Q: The target is an NlpC/P60 family protein from Dialister micraerophilus: MIEYEDLLDIPYKHNGRDKNGIDCYGLVVEVFKRYGIKVPEYQAPYHDYKKINDLYMEDTNNGIWEKTHYTETAPPLAVAMRLGSSVVNHIGVYIGDNKIIHCTENFNVSVFDNTSPQYKRLIVGYYKLRGVQ

The starting design is a 67-residue minibinder: MKYEYEEKPVRVKDIKELEEFLKKMGISEDQIKAVVDDVKKYGGDRLVMIKYNPETKKLFFKVIPLD

A model of the two together, with the target as the first chain:
Amino acid sequence: MIEYEDLLDIPYKHNGRDKNGIDCYGLVVEVFKRYGIKVPEYQAPYHDYKKINDLYMEDTNNGIWEKTHYTETAPPLAVAMRLGSSVVNHIGVYIGDNKIIHCTENFNVSVFDNTSPQYKRLIVGYYKLRGVQ
Amino acid sequence: MKYEYEEKPVRVKDIKELEEFLKKMGISEDQIKAVVDDVKKYGGDRLVMIKYNPETKKLFFKVIPLD
Repeated sequence: MIEYEDLLDIPYKHNGRDKNGIDCYGLVVEVFKRYGIKVPEYQAPYHDYKKINDLYMEDTNNGIWEKTHYTETAPPLAVAMRLGSSVVNHIGVYIGDNKIIHCTENFNVSVFDNTSPQYKRLIVGYYKLRGVQ
Repeated sequence: MKYEYEEKPVRVKDIKELEEFLKKMGISEDQIKAVVDDVKKYGGDRLVMIKYNPETKKLFFKVIPLD
């Protein structure tokens, strides 16, 4: 499992990509980088839930993300979630040992147990980079 | 970092249980009231994400409607 403790509590910042502020996808970029994996850079609108959903749910034939599960594929895995929404509007990273790291507005970078029944209800799926993992 | 985490769905019948849990963590009455007031804004099932640092008394929480 990669080192992640230095990422904890980094403040949320829309389009943030460093330790002064990071958003949910910026955290994906940083965590995958720690595994030696380069992911595409996206500049998503702050409230464009359809764009986030399209990146992970609707572009499977030409998409770079392939749906999998944490029992089948070793970390890192992108984790698509619905936080108070009918569509995917949030993303985190499965880092092994039943841990998902993510960053949300007003909560900052944190880790939760992906096996918790309450968090399971928020998870739409786990995704790997096609052809890399 | 010394945060304690809680992840529970909160229904109306579960607010007292949430208050008791937060009191056991040592969270102040004013902070507990802030969490409960935010939970009460929603009429359905909810998840409350909580992290609390007992050394600094810093509380973060987020209420996520589940329906």

Where do they meet?

A: The site centres on target strands carrying His102, Thr104 and the stretch from Phe107 to Asp113. Around them lie a helix with Gln118, Tyr119 and Arg121, a loop with Leu8 and Asp9, and another with Leu83 and Gly84. The binder faces this surface with three strands and nearby loops. All structures, and all verdicts on whether binding rises, falls or holds steady, are computed rather than measured. Each trial alters the parent sequence, meaning the best design so far.

Q: What does K62Y do, in the binder's third strand?

A: It is predicted to diminish binding sharply. Binder Lys62 rests against target Thr104 and hydrogen-bonds to the backbone of Glu105. A rigid ring may not fit where the flexible lysine does, but the variant cannot be placed reliably on the target, so its contacts are unknown.

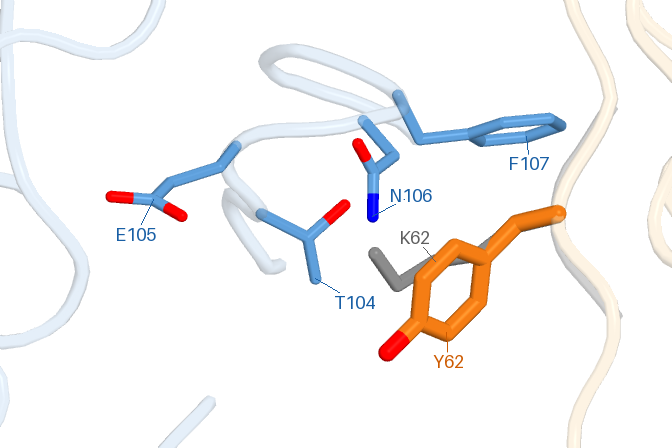
K62Y near target Thr104, Glu105 and Phe107, with the old side chain gray, the new one orange and target residues blue. The close-ups each come from a single predicted structure, whose polar contacts are dashed; the description keeps to bonds found in a majority of the models.

Q: And Y5F/E7M, in the binder's opening loop?

A: The pair is predicted to diminish binding. Binder Glu7 hydrogen-bonds to target Ser116 and lies against Tyr119, whereas methionine only grazes Gln118. Binder Phe5 loses the tyrosine's faint contact with target Ser110 and Val111. A new salt bridge from binder Lys2 to target Asp9 apparently fails to compensate.

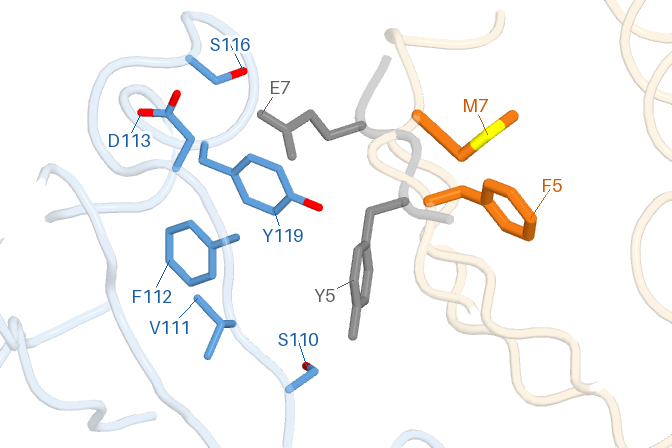
Y5F/E7M with target Ser110, Val111, Ser116 and Tyr119.

Q: How does M1N/K51Y fare?

A: Predicted binding diminishes greatly. In the parent sequence, Met1 touches target Leu8, while Lys51, on the second strand, forms a salt bridge with target Asp9 and hydrogen-bonds to the backbone of Phe107 and Val109. Tyrosine cannot supply that charge, a plausible cause, though the substitutions come together and yield no dependable model of the complex.

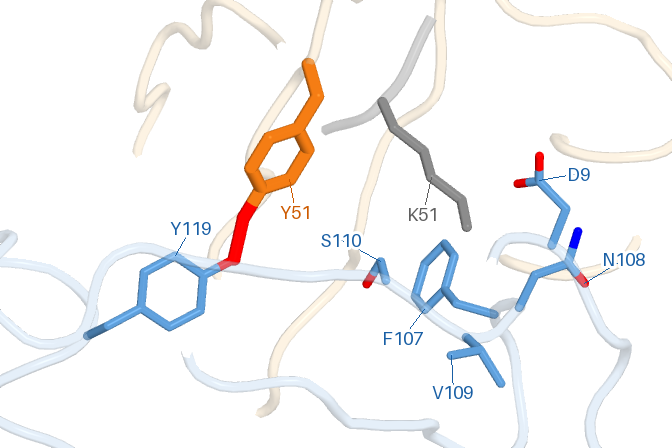
K51Y with target Asp9, Phe107 and Val109.

Q: What about E7Y/P65N?

A: This trial is predicted to diminish binding steeply. It removes the binder carboxylate that bonds to target Ser116, along with a third-strand proline that brushes target Gly84. Where the variant sits is uncertain, and neither substitution can be blamed alone.

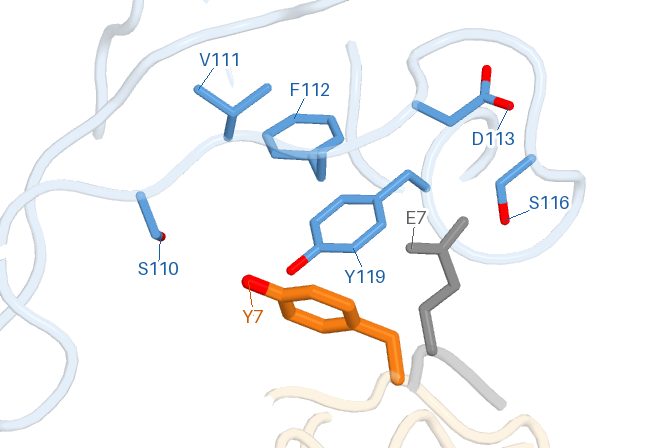
E7Y with target Phe112, Ser116 and Tyr119.

Q: What happens with P9G, in the first strand?

A: It is predicted to boost binding, and it enters the parent sequence. Binder Pro9 lies against target Gln118, while glycine only skims Gln118 and Tyr119. Elsewhere, binder Tyr5 settles against target Leu8. Since local contact shrinks, the benefit may come from the backbone: proline restricts a strand's shape, and removing it could let the neighbouring loop adjust.

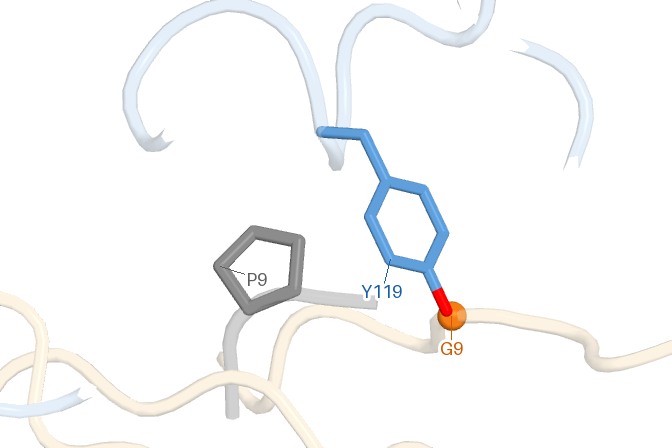
P9G beside target Tyr119, with the old binder laid onto the new pose.

Q: How about Y5P/R11F?

A: Together they are predicted to boost binding, and both are carried forward. Binder Arg11, on the first strand, sits close to the similarly charged target Arg121. Phenylalanine instead nestles against target Pro117, Gln118 and Arg121, plausibly trading repulsion for packing. Binder Pro5 makes no lasting contact, but Glu4 takes over at target Leu8. Binder Leu47 shifts from target Tyr119 to Leu122, while binder Asp45 loses its salt bridge and Lys62 its hydrogen bond. The share due to each substitution is unknown.

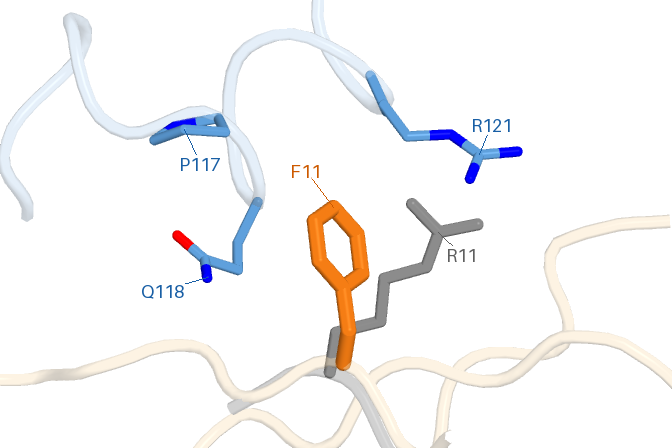
R11F with target Pro117, Gln118 and Arg121.

Q: What does K51R do?

A: It is predicted to diminish binding. Arginine keeps the salt bridge to target Asp9 and the packing against Phe107 and Ser110, but its hydrogen bonding moves from the backbone of target Asn108 and Val109 to that of Phe107. Charge alone seems insufficient here, and lysine's compact tip may fit better.

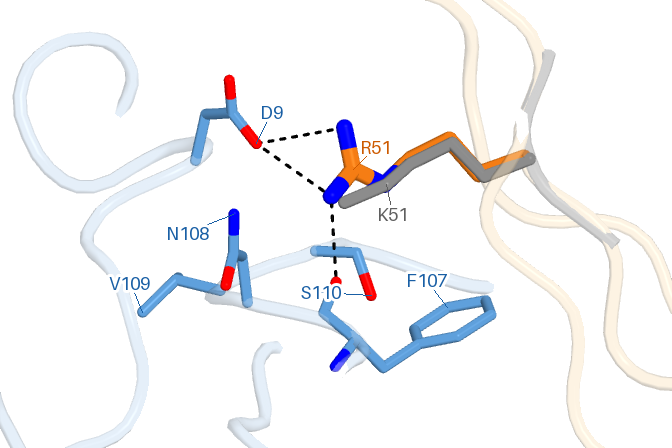
K51R with target Asp9 and Phe107 through Ser110.

Q: And K62N?

A: Binding is predicted to diminish. Binder Lys62 now only brushes target Glu105 and Phe107, and asparagine makes similarly faint contacts from Thr104 to Phe107. Binder Phe60 also loses its packing against target Asn108. Removing a positive charge near target Glu105 might matter, but such light contacts explain little.

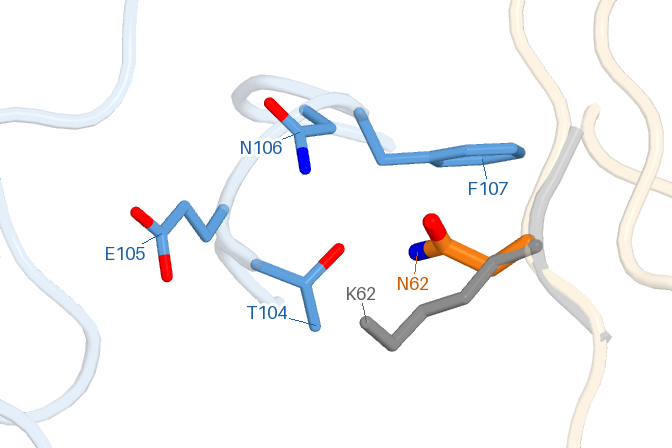
K62N with target Thr104, Glu105, Asn106 and Phe107.

Q: What comes of E7Q/L66Q, in loops at opposite ends of the chain?

A: They are predicted to diminish binding substantially. In the current parent sequence, Glu7 hydrogen-bonds to target His102, Ser110 and Tyr119 and lies against Phe107 and Phe112. Glutamine keeps much of this and adds a backbone bond to target Val111, but lacks the charge and the Ser110 hydrogen bond. Binder Gln66 gives up leucine's contact with target Arg121, and binder Phe11 loses its packing with target Pro117 and Gln118. New contacts to target Tyr119 apparently cannot offset these losses.

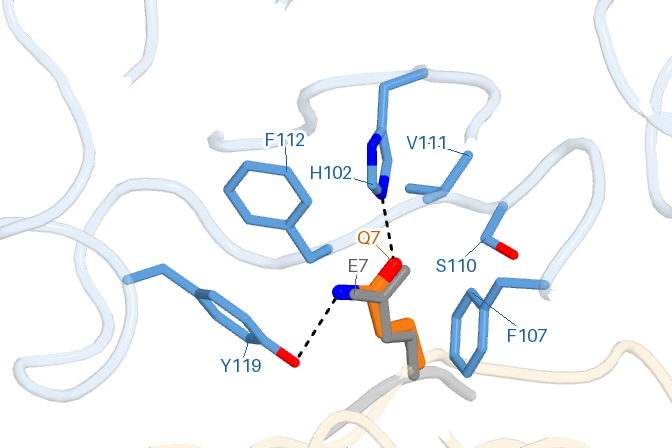
E7Q with target His102, Ser110, Val111 and Tyr119.

Q: What about F61E, in the third strand?

A: Predicted binding diminishes drastically, and no trustworthy placement emerges. Binder Phe61 hardly reaches target Phe107, so its contacts do not explain the result. The ring may support the binder's own fold, which a charged side chain could disturb.

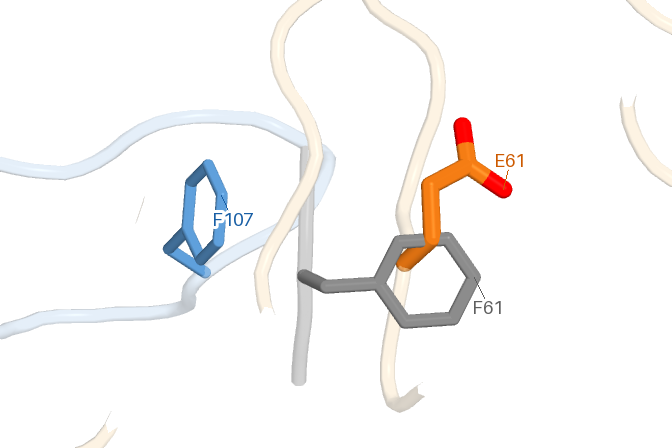
F61E beside target Phe107.

Q: How does F11E/K51L turn out?

A: It is predicted to diminish binding severely. The binder gives up both the ring that meets the target helix and the charge that pairs with target Asp9, and leucine's side chain cannot hydrogen-bond to the target backbone. Either loss could matter, but the modelled complex is too uncertain to show new contacts.

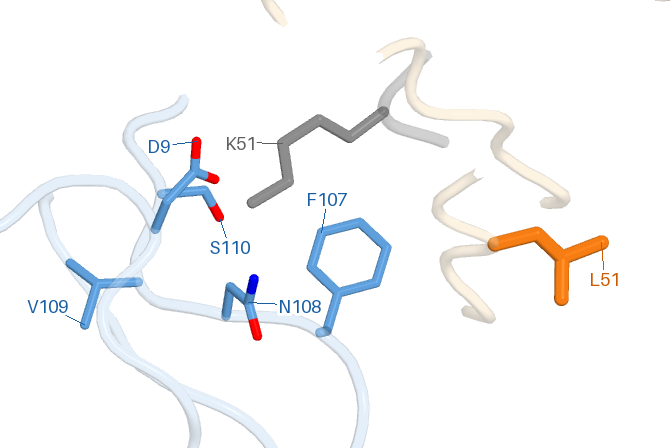
K51L with target Asp9, Phe107 and Val109, the variant laid onto the earlier design's pose.

Q: And E7F/P65L?

A: This pair is predicted to diminish binding by a wide margin, leaving the binder's position unresolved. Phenylalanine cannot reproduce the hydrogen bonds from binder Glu7 to target His102, Ser110 and Tyr119, however aromatic the surroundings. Replacing binder Pro65, which now rests on target Gly84, may add to the cost.

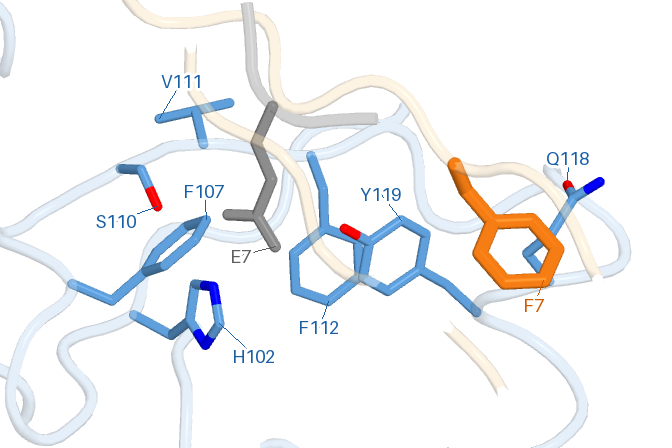
E7F with target His102, Ser110 and Tyr119, the variant laid onto the earlier design's pose.

Q: What is the outcome of E4Q/K51E?

A: Binding is predicted to diminish greatly. Binder Glu4 touches target Leu8 and sits near the negative Asp9, so neutralising it could ease repulsion. However, K51E replaces that aspartate's salt-bridge partner with another acid. The reversal probably dominates, although there is no reliable structure to confirm it.

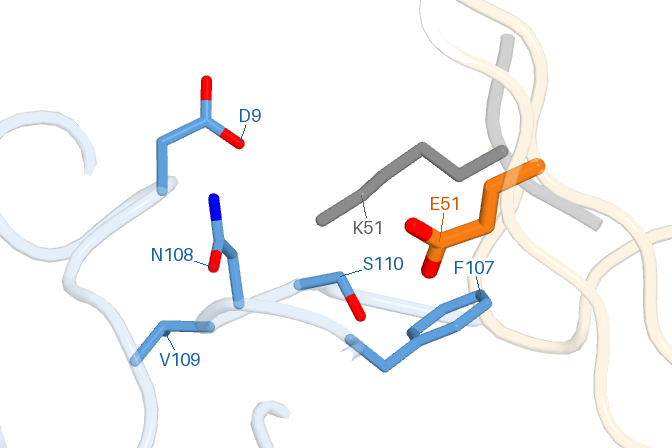
K51E with target Asp9, Phe107 and Ser110, the variant laid onto the earlier design's pose.

Q: What does E7D/F61M do?

A: It is predicted to diminish binding sharply. Aspartate keeps the charge of binder Glu7 but is one carbon shorter, and it loses the hydrogen bonds, merely grazing target Leu8 and Ser110. Binder Glu4 also leaves target Leu8, and binder Phe11 leaves target Pro117. Reach therefore seems important. Binder Met61 skims target Phe107 as phenylalanine does, though it could affect the fold.

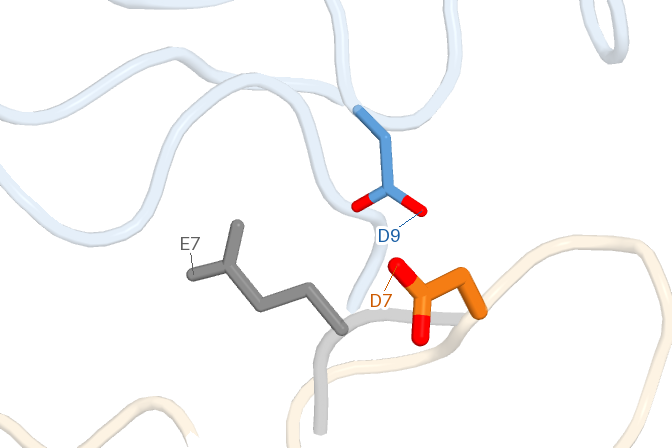
E7D with target Asp9, the old binder laid onto the new pose.

Q: How about I64T, in the third strand?

A: This substitution is predicted to diminish binding. Binder Ile64 makes hydrophobic contact with target Leu83, whereas the smaller, more polar threonine only brushes Leu83, Gly84 and Leu122. Contacts elsewhere are both gained and lost, but the simplest reading is that this patch prefers a larger nonpolar side chain.

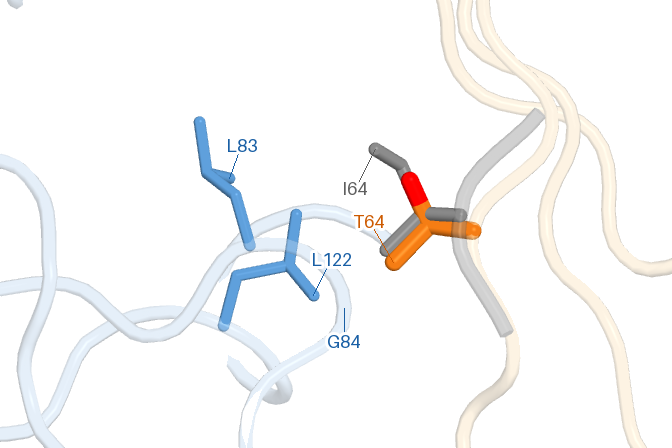
I64T with target Leu83, Gly84 and Leu122.

Q: And K8H/F60M, in the first and third strands?

A: Predicted binding diminishes. Binder position 8 stays at the fringe of target Tyr119 with either residue. Binder Phe60 lies against target Phe107 and Asn108, while methionine retains only Phe107. That lost packing may outweigh a regained hydrogen bond from binder Lys62 to the backbone of target Glu105, though K8H could contribute too.

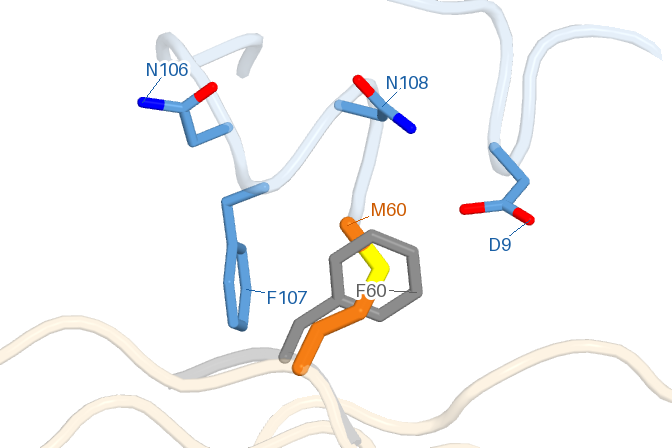
F60M with target Asp9, Phe107 and Asn108.

Q: What happens with M49R/F60K, in the second and third strands?

A: The pair is predicted to boost binding and joins the parent sequence. Binder Met49 lies against target Phe107 and Tyr119; arginine keeps Phe107, gives up Tyr119 and hydrogen-bonds to Thr104. Binder Lys60 loses the ring's contact with target Asn108 but keeps Phe107 and forms a salt bridge with Asp9. Both side chains offer a long nonpolar stem and a charged tip, which may suit an aromatic ring bordered by polar groups. Binder Glu6 also gains a salt bridge to target Lys99 and contact with Val111. Neither substitution is tested alone.

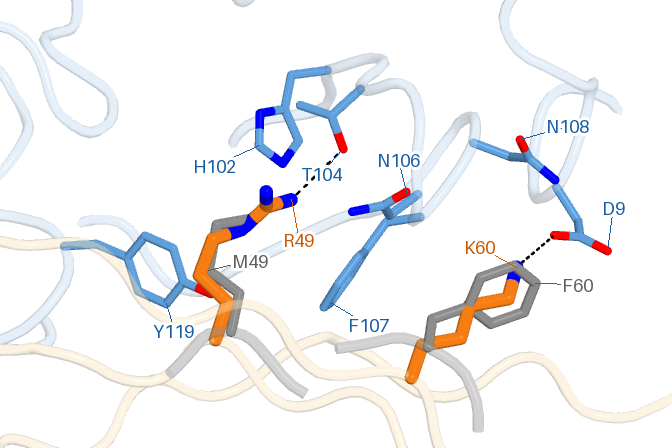
M49R/F60K with target Asp9, Thr104 and Phe107.

Q: What about G43P/K62N?

A: It is predicted to diminish binding. Binder position 43, in a loop, has no stable target contact either way. Binder Asn62 sits more closely against target Asn106 and Phe107 than lysine does, and binder Lys51 gains a hydrogen bond to the Phe107 backbone, but the backbone of binder Leu66 loses its bond to target Arg121. These mixed changes give no clear explanation; the lost charge or a stiffened loop might be responsible.

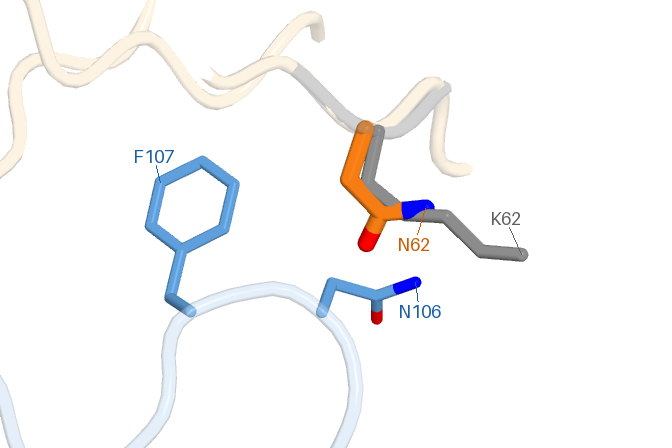
K62N with target Asn106 and Phe107.

Q: Which design comes out best overall?

A: The one carrying Y5P/P9G/R11F/M49R/F60K, which together are predicted to boost binding greatly over the start.

Its sequence is: MKYEPEEKGVFVKDIKELEEFLKKMGISEDQIKAVVDDVKKYGGDRLVRIKYNPETKKLKFKVIPLD

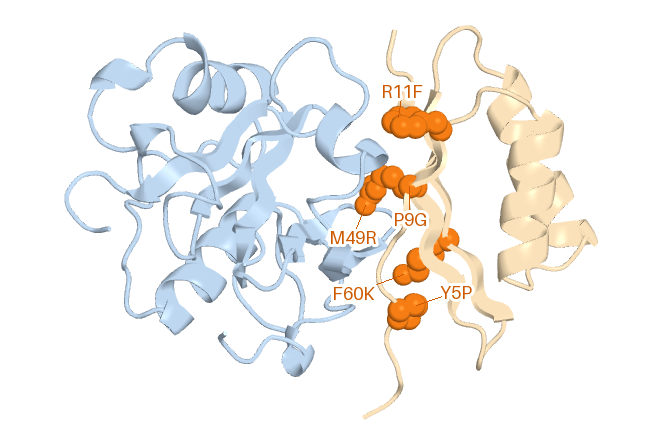
The whole final complex, with the target pale blue, the binder pale orange and side chains that differ from the start as orange spheres.

Q: So what does this target want from a binder?

A: The predictions favor glutamate at binder position 7, long enough to hydrogen-bond to target His102, Ser110 and Tyr119. They favor lysines at binder positions 51 and 60, pairing with target Asp9 while lying against Phe107, and arginine at 49, reaching target Thor104. Around this centre, the preferred design sets binder Phe11 and Leu47 against the target helix, Ile64 against target Leu83, Leu66 against target Arg121, and Glu6 opposite target Lys99. Glycine is favored over proline at binder position 9.

They weigh against replacing binder Lys51, even with arginine, and against a small polar residue at 64. Every trial that replaces binder Glu7 also diminishes predicted binding, though each includes another substitution. A positive charge facing target Arg121 seems best avoided. The predictions also favor keeping binder Phe61 and Lys62, even though both make only light contact with the target.